The target is a bacterial protein containing a DUF3806 domain, and the sequence used here may cover only that domain.

Target sequence: MSYTQENFQEWIFYIGDKMDSFTEDFAHENNLILDYSIQSLDDIEKWIIKKYKDEDELIEDHKILDLLTIYIGETLRKHIGGKWAMDTENEDNAFYMMPVLTSPDFKGVKYKSPMTYATASIDRQQGNYISTILKNNMNDMSIPIKES

The binder is a largely helical miniprotein of 82 residues.

Starting design: FSANVELTPEEEKYVERILEWVKENPDNVEDMPGVIAIAEAAVADGLSPEKILGVARRASDFLKADEAIPVYNFLVRFAGEQ

Modelled complex:
């Protein structure tokens, strides 16, 4: 599939509407509290691990993977900042044609891929893989972790 | 259901090469020139796409999660293109 920057800007434009429905309707239907907290990342990860038998099954569920990507990414943005970006030009980039978060303030790896966090969590089977990534970034950036 | 892929000691050398490249290039992990060269060498040595995915998963065991993500994502794409 080929993305353009125009298609990507449209994807960004609809984030708000998608998250309104996801954090209300989907969350209620699945007994989740999706409040962009660090804990909600563990809750959504455990839901992913229970719902899908392998990464291929999640990847084929395009609509849910898109919503998971956005939710995880918006949660990261609320804690560590960043802007949505997509590299549509450099095929050698690891995240070529994937939505990522980037910021001049990020340390180490500059592009964070929430989509890959979701799919890799199935492979890792940890239940706290995604939140660990966020916490590590917060520590690296000297951002205090507020856990309830 | 994904099957676990076992690597021979010779195939494990590709894992080690990926780890070394990441260690030497911490600020440029997303630009995959070293990983591309390693993956191409693996194909030339006859590793199947399944074995290349095994290398990706194995390397992820030793990398920090943030470093593992770009390597894993690239190798999954590379294997799918083979």

The site on the target combines loops and helices. One loop runs from N90 to M98 and carries the acidic E91 and D92 along with the nonpolar A94 and F95. Another supplies V109, Y111 and K112. The helices add Y117, Y129 and I133, polar T116 and N137, and the charged E55, D123 and R124. The binder meets this surface with helices 2, 3 and 4 and the loop leading into helix 2.

All structures and effects on binding here are a model's predictions, plausible but not measured. Each round makes its replacements in the best design so far and is compared with that design.

## Round 1: D31N/R57K

D31N/R57K is predicted to be helpful, and both replacements are carried forward. Binder loop residue 31 only grazes target N90, D92 and N93 in either form, though asparagine removes a negative charge near an acidic loop. In helix 3, K57 keeps the arginine's packing and salt bridge with target D123, and adds a salt bridge to E55 and a backbone hydrogen bond to R124. Either replacement could account for the gain.

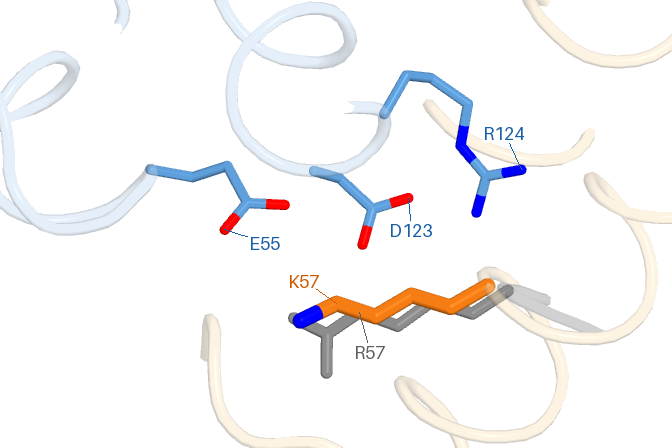
R57K, with the old side chain in gray, the new one in orange, and target E55, D123 and R124 in blue. Each close-up shows one of several predicted models, with close polar atoms joined by dashes; some don't hold up in repeat predictions, and the text doesn't count them.

## Round 2: E30Y/A65E

With E30Y/A65E, the design is predicted to bind far more weakly. Binder loop residue E30 hydrogen bonds to the target backbone at A94, K110 and Y111, while A65 in helix 4 rests against target Y129 and I133. The variant cannot be placed reliably, so its contacts are unknown. Tyrosine may disrupt the hydrogen bonds, or glutamate may be too large and charged for alanine's nonpolar spot.

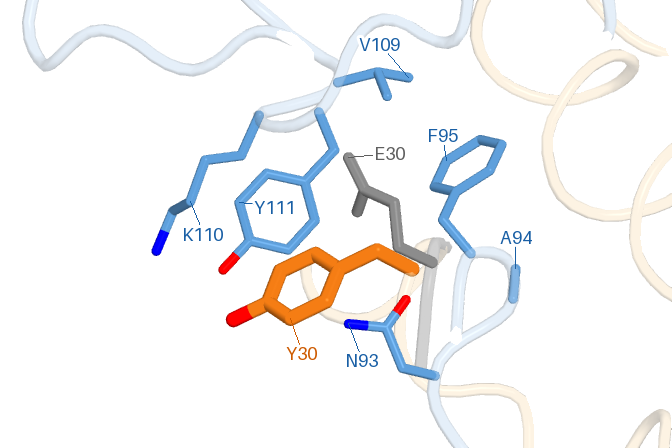
E30Y beside target A94, F95, V109, K110 and Y111.

## Round 3: S2Y/N73L

S2Y/N73L is predicted to be very harmful. Binder S2 merely brushes target K53, D54 and E55. N73, in helix 4, sits against target F95, M98 and T116 and hydrogen bonds to T116 and the A94 backbone. No dependable complex emerges for the variant. Leucine is close to asparagine in size, but its side chain cannot form hydrogen bonds, making it the likelier cause.

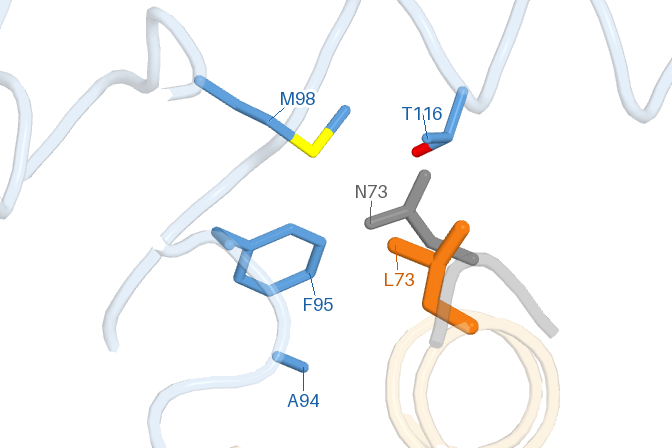
N73L among target A94, F95, M98 and T116.

## Round 4: K64G/N73D

Much weaker binding is predicted for K64G/N73D. Binder K64 has no consistent target contact, though glycine could loosen the loop before helix 4. Aspartate keeps the shape of N73 but replaces its hydrogen bond donor with a negative charge, probably a poor match for the backbone of target A94. The variant's position is too uncertain to check either idea.

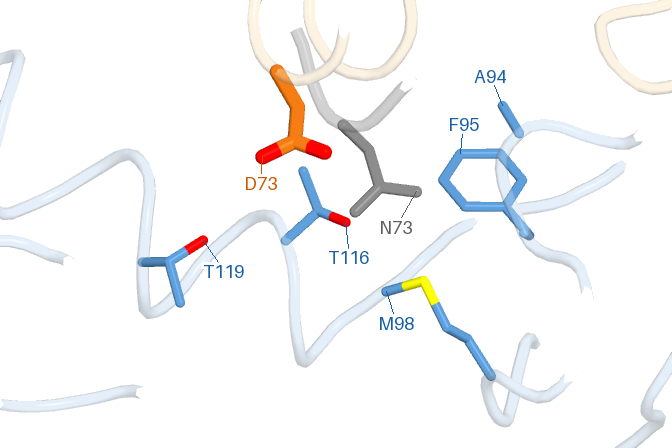
N73D with target A94, F95, M98, T116 and T119.

## Round 5: E30R/M32G

E30R/M32G is predicted to do considerable harm. Arginine reverses the charge of binder E30, whose carboxylate is suited to accepting hydrogen bonds from the target backbone. Glycine removes the M32 side chain that lies against target A94, and may also destabilize helix 2. Both explanations are inferences, since the variant has no convincing bound arrangement.

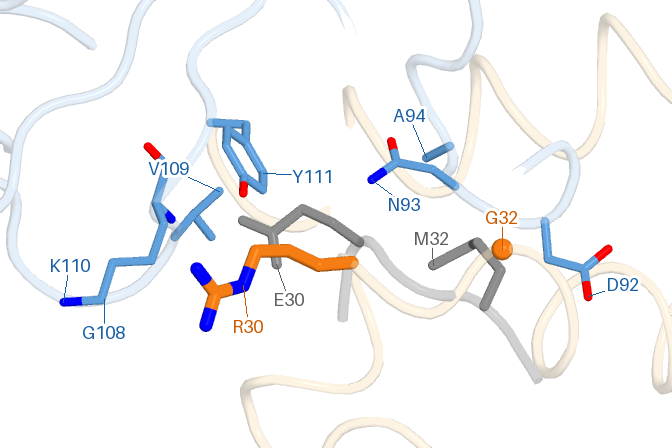
E30R/M32G laid onto the earlier design's pose, near target D92, A94, K110 and Y111.

## Round 6: K64E/E67V

The K64E/E67V variant is predicted to bind much more weakly. Binder K64 makes no lasting contact, and E67 in helix 4 only skims target V109, yet the variant loses a well-defined placement. The contacts do not explain this result.

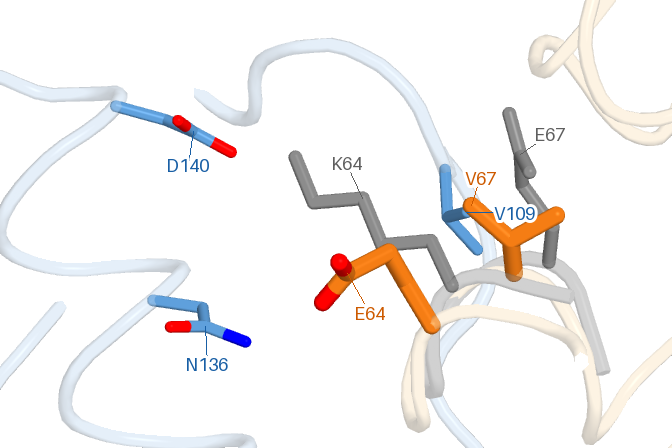
K64E/E67V with target V109, N136 and D140.

## Round 7: K57R/Y72F

K57R/Y72F is predicted to be strongly harmful. Binder Y72, in helix 4, hydrogen bonds to target E55 and leans on T116 and A120. Phenylalanine keeps the ring but lacks the hydroxyl needed for that bond. Reverting binder K57 may also cost its salt bridge to E55, so this target glutamate could lose both partners, although there is no trustworthy structure to show it.

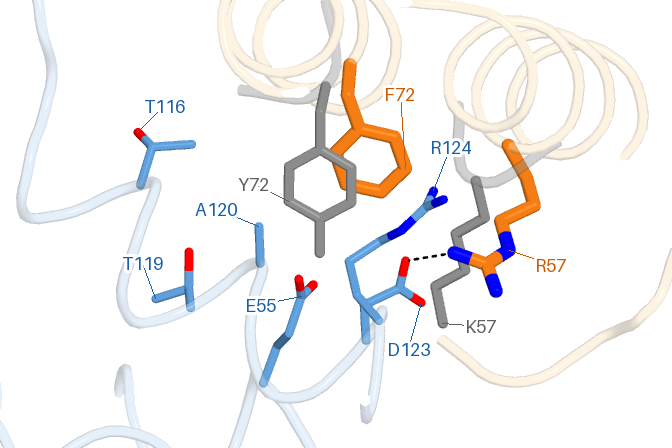
K57R/Y72F near target E55, T116, A120, D123 and R124.

## Round 8: K57R/S60R

K57R/S60R is also predicted to weaken binding greatly. In helix 3, binder K57 bridges target E55 and D123, while S60 lies just within reach of target R124. How the variant would sit is unclear. An arginine at position 60 might crowd and repel R124, adding to any cost of the reversion at 57.

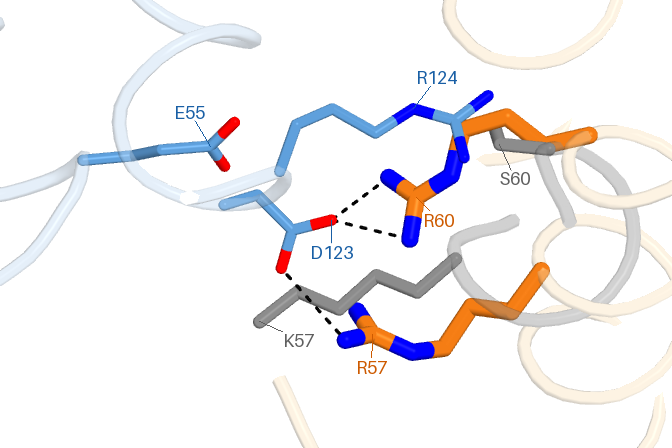
K57R/S60R alongside target E55, D123 and R124.

## Round 9: F1S/P33K

With F1S/P33K, the design is predicted to bind far more tightly, and it becomes the best design so far. Binder F1 scarcely reaches target D56, whereas S1 settles against D123. In helix 2, P33 has no stable contact, but K33 lies against target D92, and binder M32 gains a backbone-to-backbone hydrogen bond with that aspartate.

Lysine's positive charge should suit the acidic loop, and removing proline may let the neighboring backbone adjust. The two replacements' contributions cannot be separated.

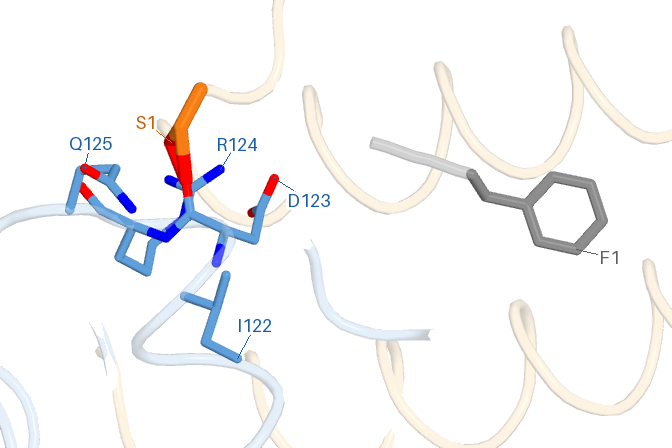
F1S, with the old binder laid onto the new pose, near target I122, D123, R124 and Q125.

## Round 10: M32L/K33E

A large loss of binding is predicted for M32L/K33E. Binder M32 and K33 hold the target loop at A94 and D92, and the variant finds no reliable fit. Glutamate would put a negative charge beside target D92, a plausible source of repulsion. Branched leucine may also fit against A94 less well than flexible methionine.

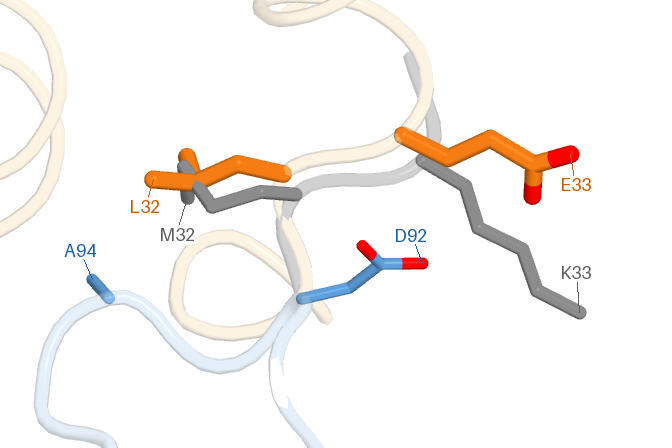
M32L/K33E next to target D92 and A94.

## Round 11: K57R/F74I

K57R/F74I is predicted to be very harmful. Binder R57 keeps a salt bridge with target D123 and bonds to its backbone, but loses lysine's backbone hydrogen bond to target R124 and brings its positive charge close to that arginine. In helix 4, I74 touches target A94, where F74 has no steady contact.

Elsewhere, binder E30 loses its bond to the target Y111 backbone, and binder A65 and N73 lose their packing with target Y129 and M98, respectively. A new local contact can thus come with losses across the interface.

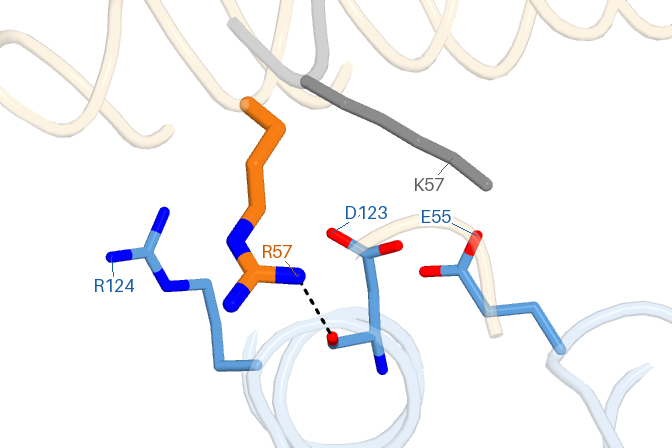
K57R with target E55, D123 and R124.

## Round 12: D61N/N73F

The design carrying D61N/N73F is predicted to bind far more weakly. Asparagine removes the charge that binder D61, in helix 3, uses to pair with target R124. Phenylalanine at 73 adds bulk and gives up the side chain's hydrogen bonds. Like the other N73 variants, this one cannot be positioned with confidence. That pattern suggests the amide matters, though each variant carries a second replacement.

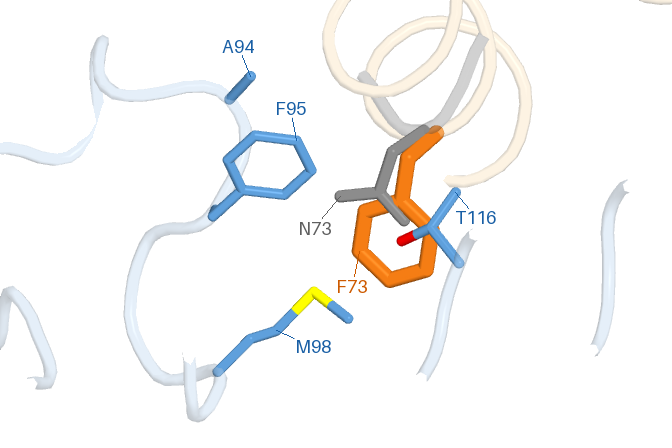
N73F laid onto the earlier design's pose, with target A94, F95, M98 and T116.

## Round 13: M32N/D66Q

M32N/D66Q is predicted to be harmful. Binder N32 retains methionine's contacts and adds hydrogen bonds to the target backbone at D92 and N93. In helix 4, D66 touches target V109 and forms a salt bridge with K112, but Q66 gives up both and bonds to target N136. The lost charge pair may outweigh the added hydrogen bonds.

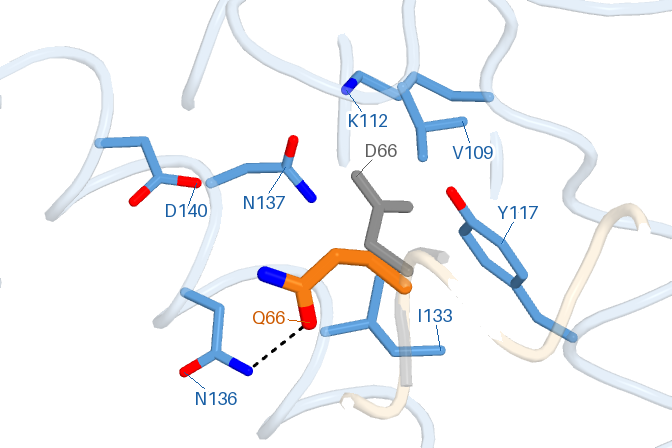
D66Q among target V109, K112, Y117, N136 and N137.

## Round 14: S1R/E30M

For S1R/E30M, the prediction is much weaker binding. Binder residue 1 leaves target D123 and bonds to the backbone of target I49, Y52 and K53. M30 keeps the main-chain bond to target A94 and most of glutamate's packing, but loses the hydrogen bonds to the K110 and Y111 backbone.

Binder Y72 gains packing against target E55, while binder K57 loses its bond to R124. The loss could stem from the missing polar contacts at position 30, the redirected N-terminus, or both.

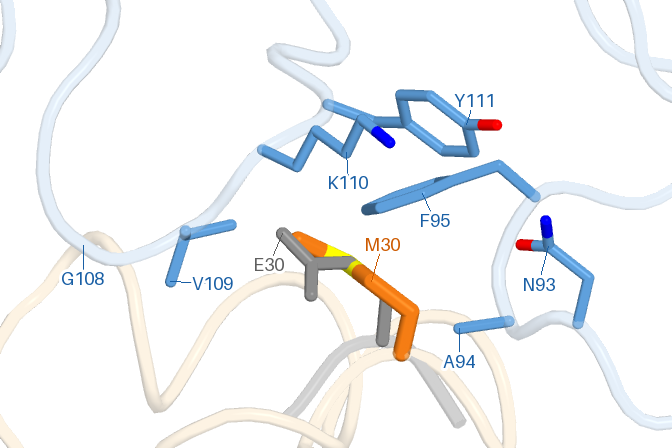
E30M beside target A94, F95, V109, K110 and Y111.

## Round 15: S1L/Y72R

S1L/Y72R is predicted to weaken binding. Binder L1 stays against target D123 and adds a backbone hydrogen bond to E55. R72 trades tyrosine's hydrogen bond for salt bridges with target E55 and D123. However, binder K57 loses its packing with D123, and binder N73 its bond to the target A94 backbone. The new charge pairs may come at the expense of well-placed neighbors.

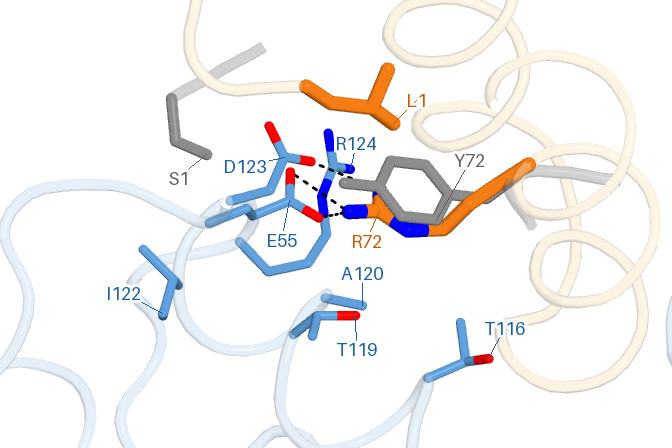
S1L/Y72R near target E55, T116, A120 and D123.

## Round 16: I36R/D66E

I36R/D66E is predicted to be very helpful, and both replacements are kept. In helix 2, binder I36 hardly reaches target D92, whereas R36 forms a salt bridge with it and hydrogen bonds to the E91 backbone. Binder E66 preserves the contact with target V109 and the K112 salt bridge, adds packing against K112 and I133, and hydrogen bonds to Y117 and N137. Both replacements plausibly combine a suitable charge with longer reach.

The binder's loop also changes its grip. V29 takes over E30's backbone bond to target A94 and nestles against F95 and Y111, while E30 releases the target backbone at K110 and Y111.

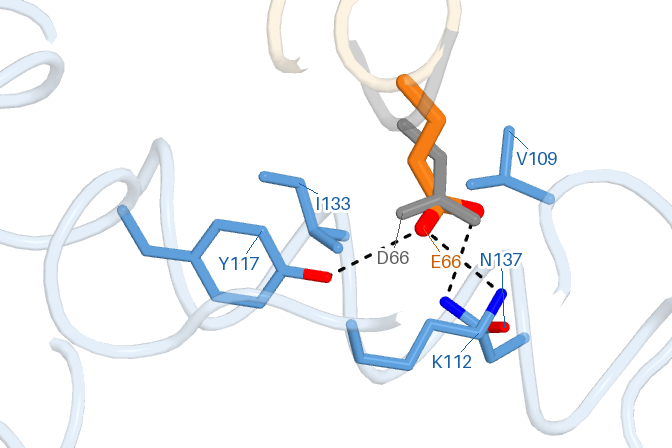
D66E with target V109, K112, Y117, I133 and N137.

## Round 17: D61R/E66D

With D61R/E66D, the design is predicted to bind more weakly, so neither replacement is kept. Binder R61 pairs with target D123, but puts a like charge near R124, formerly D61's partner. Binder K57 gains a salt bridge to D123 and loses its backbone bond to R124.

The shorter D66 still touches target V109 but loses the links to K112, Y117, I133 and N137, and lies near the acidic D140. Lost pairing and repulsion at either position could contribute.

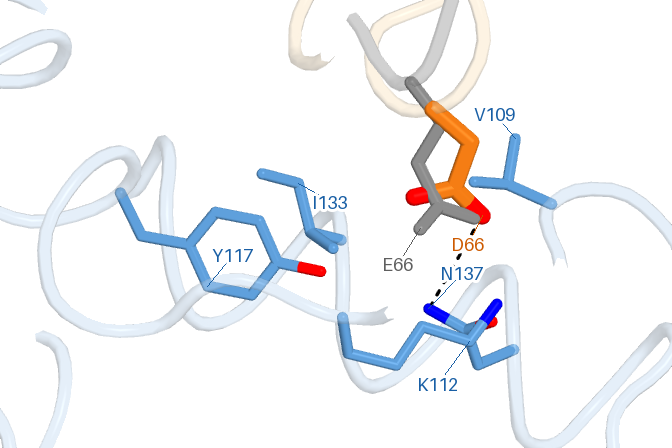
E66D with target V109, K112, Y117, I133 and N137.

## What the predictions favor

The overall best design comes from round 16. It carries F1S/D31N/P33K/I36R/R57K/D66E and is predicted to bind far more tightly than the starting design.

Final design: SSANVELTPEEEKYVERILEWVKENPDNVENMKGVRAIAEAAVADGLSPEKILGVAKRASDFLKAEEAIPVYNFLVRFAGEQ

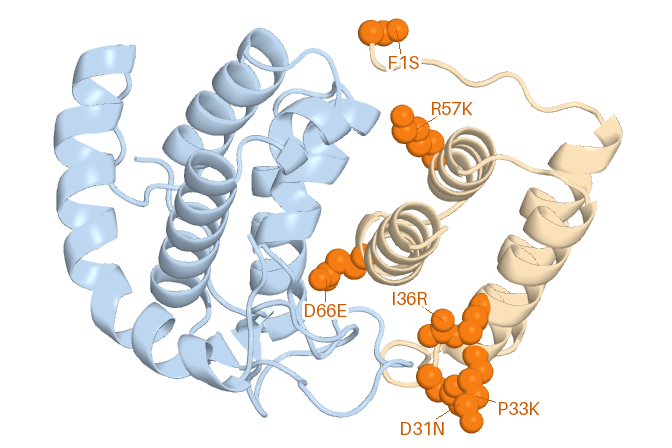
The whole final complex, with the target in pale blue, the binder in pale orange, and side chains that differ from the start as orange spheres.

The predictions favor a binder whose helix 4 combines nonpolar packing with well-placed polar groups. Binder A65, I69 and P70 cover target F95, Y117, Y129 and I133, although I69 and P70 are never varied. Around them, the favored residues are glutamate at 66 for target K112, Y117 and N137, tyrosine at 72 for target E55, and asparagine at 73 for target T116 and the A94 backbone.

At the target's acidic loop, the predictions favor positive side chains at binder positions 33 and 36, supported by hydrogen bonds to the target backbone from V29, M32 and R77, with E30 retained beside target Y111. On helix 3, they favor lysine at 57 near target E55 and D123, and aspartate at 61 opposite R124.

Because every round pairs two replacements, these preferences remain inferences. They argue against placing like charges beside target D92 or R124, removing the charge at binder position 66, and exchanging the hydrogen-bonding side chains at 30, 72 and 73 for nonpolar ones. Added contacts are no guarantee of a predicted gain when established ones are lost.